User: The target is a DUF2147 domain-containing protein from Pseudomonadota: MGSRFRRTVLALLATGAACAPALAADPAGVWLTETGSSKVRIAPCGGGFCGTIISAPGKGLDAKNPDPALRGRSVVGVQILDARQPEGGGFSGSLYNPNDGKTYSGSLKLTGPDSLEVSGCVMSVFCKRQTWTRVK
The starting minibinder is: SNEEEKEEFKRRVKMVLMILLKAYREAKEEGLLDEWRKLMKDFADYPVVRERKEELEEILKEFYEEQSKKLGGEELKDLKEMYKEMMEFLKQ

This is the structural model for those sequences.
């Protein structure tokens, strides 16, 4: 039995239950981020998709991570996307941004065979969108 | 249009503010106001929130004025307390 306060906060952080995505175009693959500086491998996980950084510029460290013990690690190998909820032609879940150390309500949606819209929102209202490009 | 997008954003922020007021009241009843404050501090630290803080201050003032006309008693007291705290977070 959870606290009413905590349940209200969880509802605000937005989780919807949804059916399996069945026939959506396949987001799995290697994707170049909008700035072109990083590559993310998206792969099936738990009925949806997870994304892990596989390439980043320089000796990129996870330096802004809220956990001080993790700040010395390379961003390469960090899972940043956990999108297991089918939603509106795509998937939603969480997105960690090592550049600011914040976790967002994340979503992904194919906008073409080699084009992926990735969004991160705070409380479903403050959002930024990026377009990632598939790497062959 | 740009004006319609701004009005929709304002409506959505006000919906979130209603939920935060509910959470504030629940936190008071459950002795969890420190957790509510931690949530607000974390929220205010997001870059996407910081870049719009003046707009948020204006929306919060509008929300306060609108709800003050509808609420009384303990509910109005809770609104005033939450408003003061949120304005302090935004001004940091």
């Amino acid at each position: 039995m959870g606290s009413r306060f905590r349940r209200t906060v969880l509802a605000l952080l937005a989780t919807g239950a949804a059916c399996a995505p069945a026939l959506a175009a396949d987001p799995a693959g290697v994707w170049l981020t909008e700035t072109g500086s990083s590559k993310v491998r998206i792969a099936p996980c738990g009925g949806g998709f997870c994304g892990t950084i596989i390439s980043a510029p320089g000796k990129g460290l996870d330096a802004k991570n809220p956990d001080p013990a993790l700040r010395g690690r390379s961003v390469v190998g960090v899972q940043i996307l956990d999108a297991r909820q089918p939603e509106g032609g795509g998937f939603s879940g969480s997105l960690y941004n090592p550049n600011d150390g914040k976790t967002y309500s994340g979503s992904l949606k194919l906008t073409g065979p080699d084009s992926l819209e990735v969004s991160g929102c705070v409380m479903s209202v403050f959002c930024k969108r990026q377009t990632w490009t598939r790497v062959k | 249009s740009n004006e319609e997008e701004k009005e929709e954003f304002k409506r959505r922020v006000k919906m979130v503010l209603m939920i935060l007021l509910k959470a504030y009241r629940e936190a008071k009843e459950e002795g969890l106001l420190d957790e509510w404050r931690k949530l607000m501090k974390d929220f205010a630290d997001y870059p996407v929130v910081r870049e719009r803080k003046e707009e948020l201050e204006e929306i919060l003032k509008e929300f306060y004025e609108e709800q003050s006309k509808k609420l009384g008693g303990e509910e109005l007291k809770d609104l005033k307390e939450m408003y003061k705290e949120m304005m302090e977070f935004l001004k940091q």
Where do they meet?

Reply: The binder's helices cover a helical stretch of the target, including Phe5 and Leu12, and a strand-and-loop patch around its Lys102, Tyr104 and Phe126. All structures and outcomes here are computed predictions, and real binding may differ.

User: What does glutamate in place of the binder's loop residue Tyr46 do?

Reply: Tyr46 lies against target Lys102, Tyr104 and Val122 and hydrogen-bonds to the Thr103 backbone. The swap is expected to reduce affinity sharply. No reliable pose emerges; glutamate probably cannot replace the ring's broad surface.

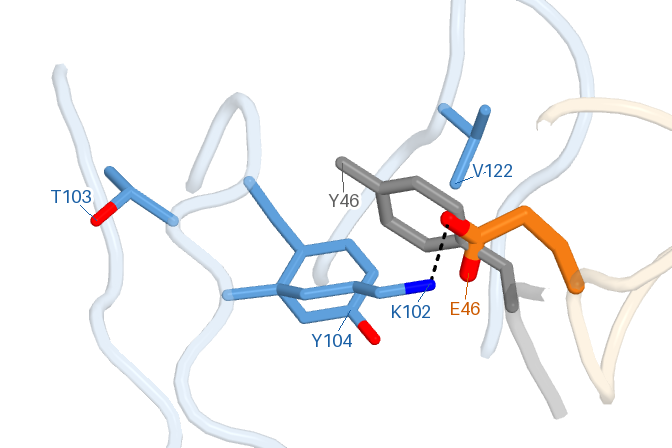
Glutamate in place of Tyr46 by target Lys102, Thr103, Tyr104 and Val122, with the old side chain gray, the new orange and target residues blue. These views use one predicted model apiece and draw its polar contacts as dashes; only those that persist from model to model count as bonds in the text.

User: And alanine in place of Leu56, in helix 3?

Reply: Leu56 rests on target Phe126. This design is a much poorer predicted binder. Its placement is uncertain, but alanine is likely too short to reach the ring.

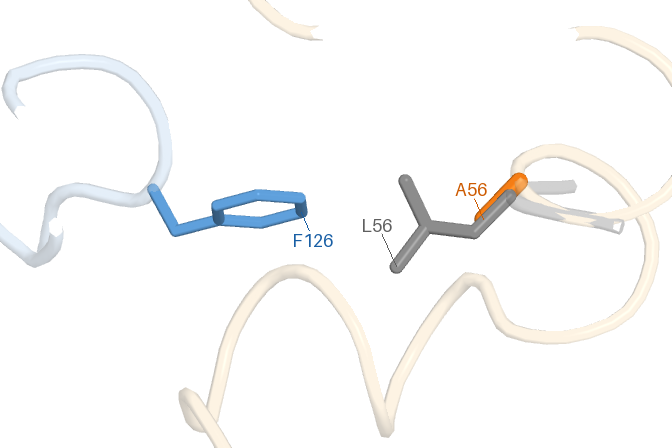
Alanine in place of Leu56 near target Phe126, overlaid on the parent's pose.

User: What about phenylalanine in place of Val48, in the same helix?

Reply: Val48 touches target Phe126 and Lys128. The modelled interface deteriorates. The binder has no dependable position, perhaps because a ring crowds this spot.

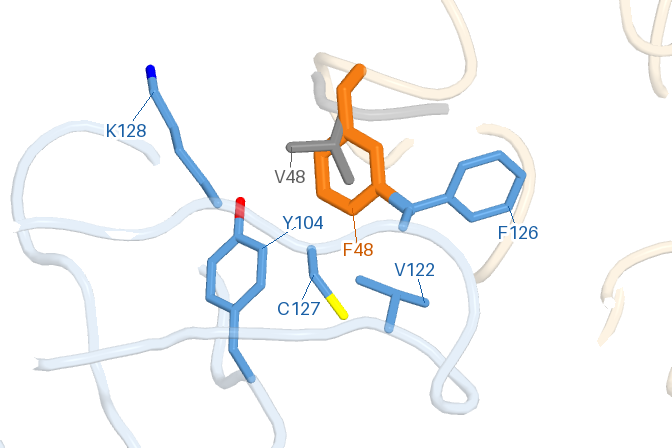
Phenylalanine in place of Val48 near target Tyr104, Phe126 and Lys128.

User: Tryptophan in place of Phe9, in helix 1?

Reply: Phe9 contacts target Val125 and Phe126. Tryptophan is expected to enhance affinity, so this design becomes the parent for further swaps. It keeps the Phe126 contact and hydrogen-bonds to the Val125 backbone, plausibly through the ring NH that phenylalanine lacks. Binder Val13 and Val16 now reach Val125 too.

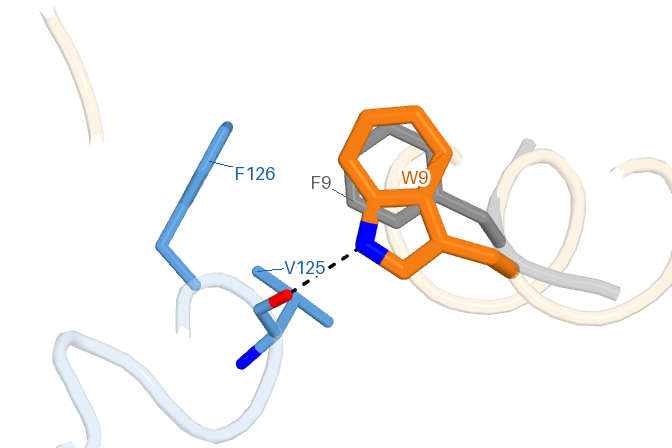
Tryptophan in place of Phe9 beside target Val125 and Phe126.

User: How does proline in place of Ala27 fare?

Reply: Ala27, in helix 1, sits against target Phe5. Predicted affinity falls steeply, and the pose is unresolved. Proline lacks the backbone NH a helix relies on, so it probably distorts this segment.

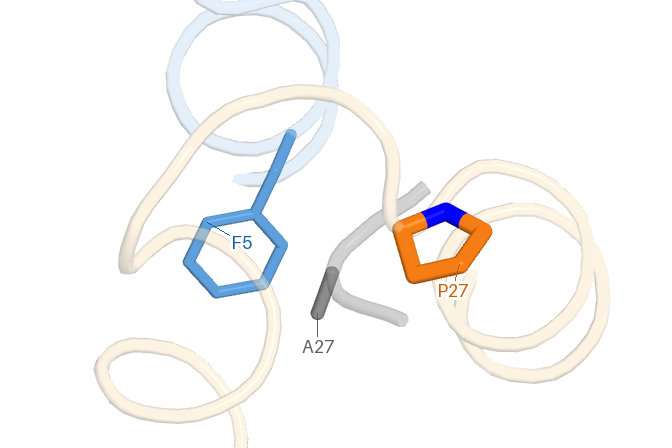
Proline in place of Ala27 near target Phe5, overlaid on the parent's pose.

User: Glutamate in place of Leu32, in helix 2?

Reply: Leu32 also touches target Phe5. The modelled interface improves, making this the new parent. Glutamate still meets Phe5, hydrogen-bonds to target Ser3 and takes over binder Glu35's salt bridge with target Arg6. An acid seems well suited to this positively charged stretch.

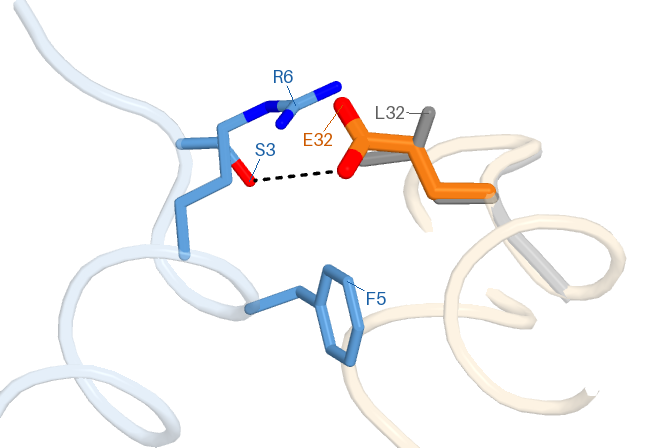
Glutamate in place of Leu32 among target Ser3, Phe5 and Arg6.

User: Then phenylalanine in place of Ala44?

Reply: Ala44, in helix 2, has no consistent contact with the target. The design is a better predicted binder and becomes the parent. Phenylalanine makes no steady contact either, and binder Ala23 loses touch with target Thr8, so the contacts don't explain the gain.

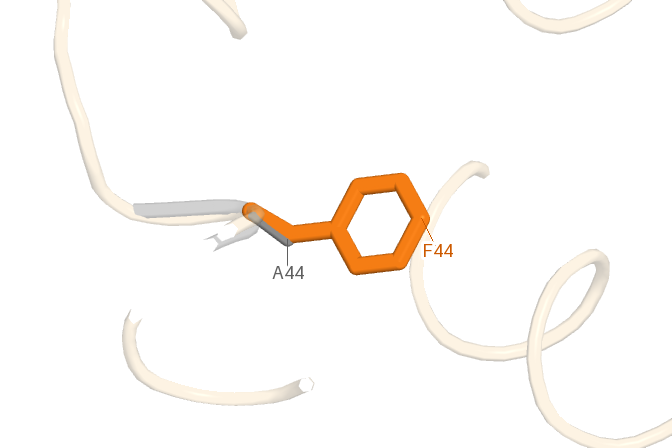
Phenylalanine in place of Ala44, with no target residue close enough to draw.

User: What about phenylalanine in place of Arg12, in helix 1?

Reply: In the parent, Arg12 only grazes target Ser124 and Val125. The modelled interface deteriorates badly. The ring just brushes Val125, and binder Val48 loses a contact with target Tyr104. Such small changes hardly account for the drop.

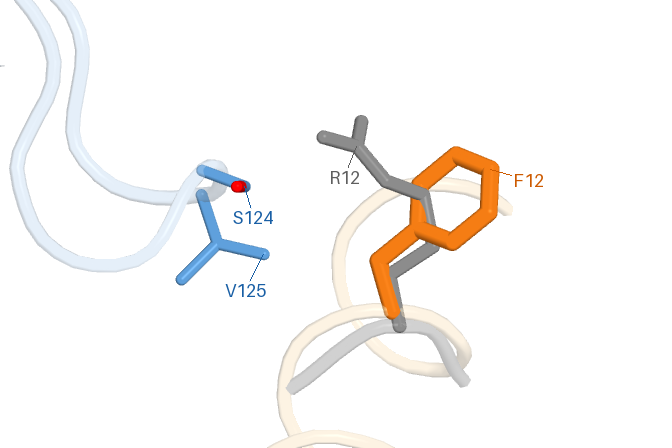
Phenylalanine in place of Arg12 near target Ser124 and Val125.

User: And valine in place of Tyr46?

Reply: Tyrosine still touches target Lys102, Tyr104 and Val122 and bonds to the Thr103 backbone. Valine is expected to reduce affinity greatly. It keeps the side-chain contacts, but the hydrogen bond goes, as does binder Asp45's salt bridge with Lys102. Nonpolar contact alone seems insufficient.

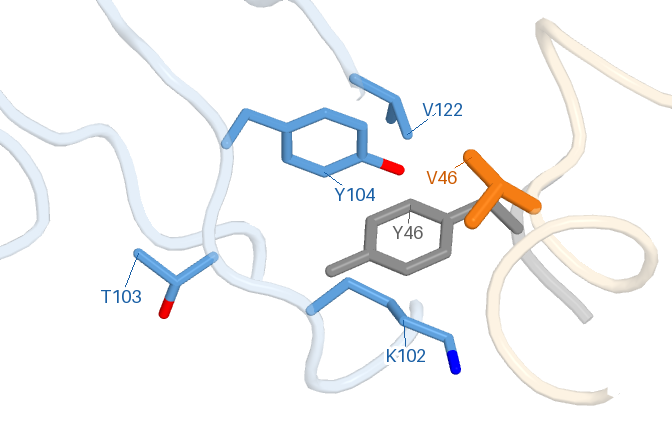
Valine in place of Tyr46 by target Lys102, Thr103, Tyr104 and Val122.

User: Leucine in place of Lys22, in helix 1?

Reply: Lys22 hydrogen-bonds to target Thr8. Predicted affinity is essentially unchanged, and the parent stays. Leucine leans on Thr8 instead; threonine has both a hydroxyl and a methyl group, so either partner may suit it.

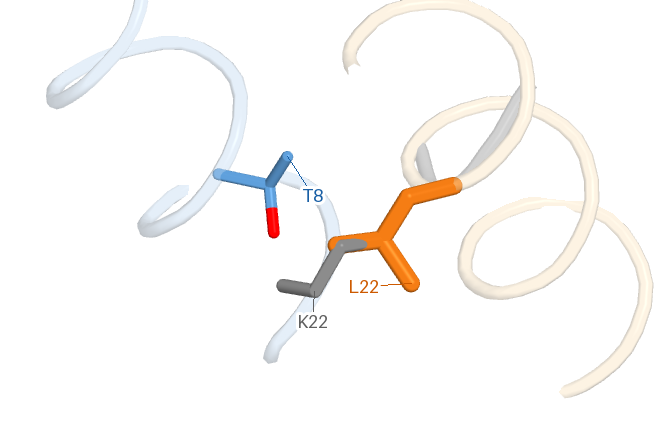
Leucine in place of Lys22 beside target Thr8.

User: What does phenylalanine in place of Val13 do?

Reply: Val13, in helix 1, nestles against target Val125. The result is a far poorer predicted binder. The ring meets target Phe126 instead, and binder Val48 parts from target Tyr104, suggesting that the bulk disturbs the fit.

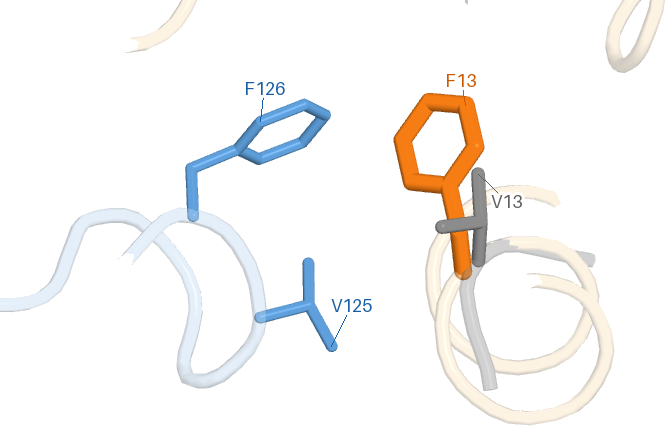
Phenylalanine in place of Val13 near target Val125 and Phe126.

User: Valine in place of Ile19, along the same helix?

Reply: Ile19 contacts target Leu12. The modelled interface holds about steady, and isoleucine stays. Valine still reaches Leu12, so the extra carbon appears dispensable.

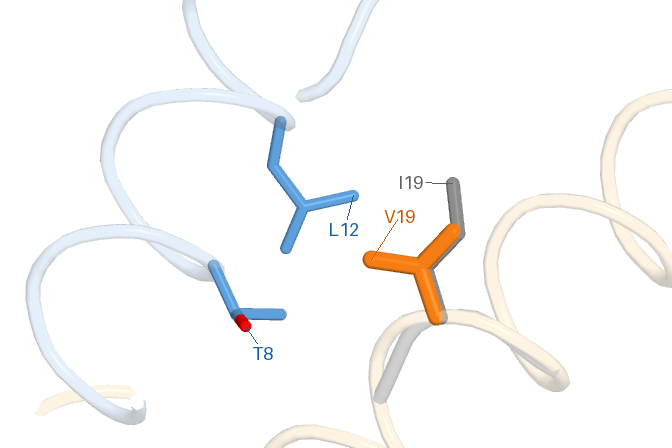
Valine in place of Ile19 near target Thr8 and Leu12.

User: And valine in place of Leu56?

Reply: Leucine still rests on target Phe126. A large loss of affinity is expected. Valine has no steady target contact, binder Trp9 and Val13 lose their links to target Val125, and binder Leu39 leaves target Met123. As with alanine, the shorter reach probably unsettles the interface.

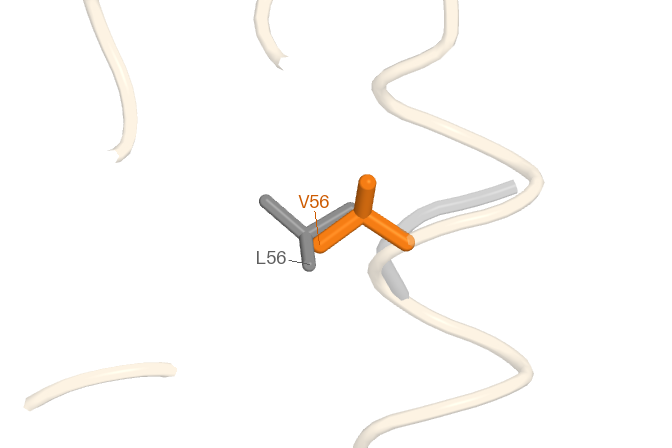
Valine in place of Leu56, with the parent overlaid on the new pose and no target residue close enough to draw.

User: How about lysine in place of Tyr46?

Reply: This replaces the residue touching target Lys102, Thr103, Tyr104 and Val122. The design is a much poorer predicted binder, with no trustworthy pose. Since glutamate also fares badly, losing the tyrosine likely matters more than the sign of the charge.

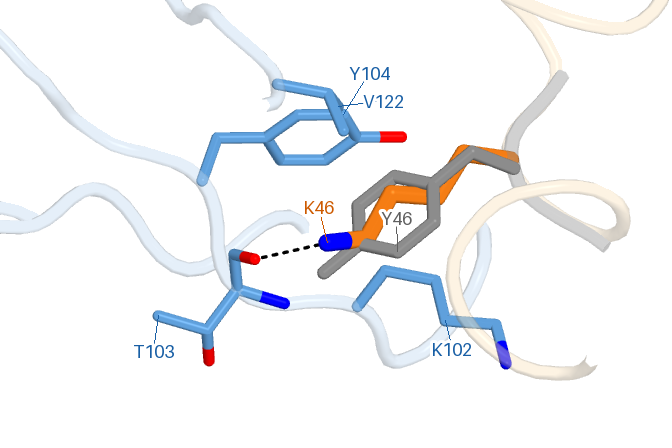
Lysine in place of Tyr46 by target Lys102, Thr103, Tyr104 and Val122.

User: Asparagine in place of Tyr46?

Reply: The same tyrosine contacts are at stake. The modelled interface deteriorates severely. Asparagine hydrogen-bonds to target Tyr104 and touches Val122, but misses Thr103 and Lys102, and binder Asp45 loses its salt bridge. The site seems to need tyrosine's combination of size and hydrogen bonding.

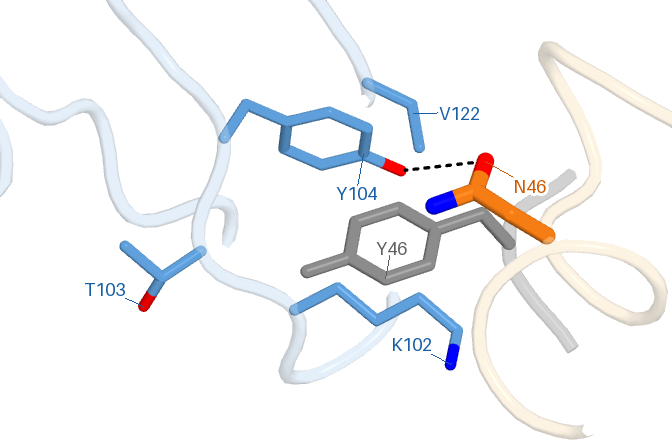
Asparagine in place of Tyr46 by target Lys102, Thr103, Tyr104 and Val122.

User: And glutamine in place of Glu35, in helix 2?

Reply: Glu35 lies against target Phe5. Expected affinity hardly moves, so the parent stands. Glutamine keeps that contact, and the charge is probably unnecessary with binder Glu32 pairing with target Arg6.

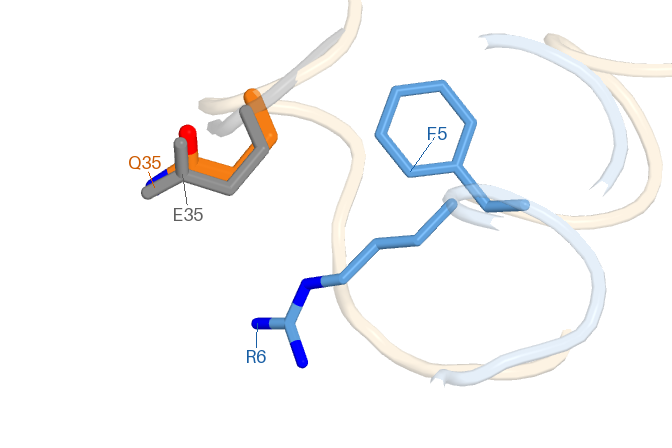
Glutamine in place of Glu35 near target Phe5 and Arg6.

User: Which design is best overall?

Reply: The one carrying Trp9, Glu32 and Phe44. It is a far better predicted binder than the start, with a confidently modelled interface.
Its sequence is: SNEEEKEEWKRRVKMVLMILLKAYREAKEEGELDEWRKLMKDFFDYPVVRERKEELEEILKEFYEEQSKKLGGEELKDLKEMYKEMMEFLKQ

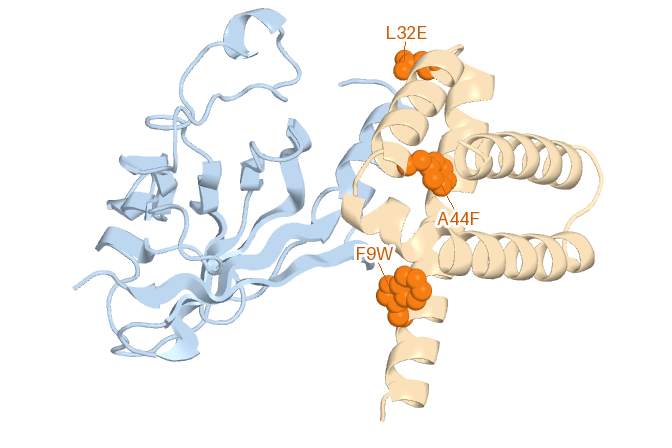
The final complex, with the target pale blue, the binder pale orange and the changed side chains as orange spheres.

User: So what does this target want from a binder?

Reply: The predictions favor nonpolar cover for target Val125 and Phe126: tryptophan at binder position 9, adding a backbone hydrogen bond, compact valines at 13 and 48, and leucine's reach at 56. They favor tyrosine at 46, against target Lys102, Thr103, Tyr104 and Val122, and glutamate at 32, beside target Phe5 and Arg6. Phenylalanine at 44 and arginine at 12 are preferred for unclear reasons, while 19, 22 and 35 tolerate the swaps tried.

They argue against replacing Tyr46, shortening Leu56, putting phenylalanine at 12, 13 or 48, and placing proline in the helix at 27.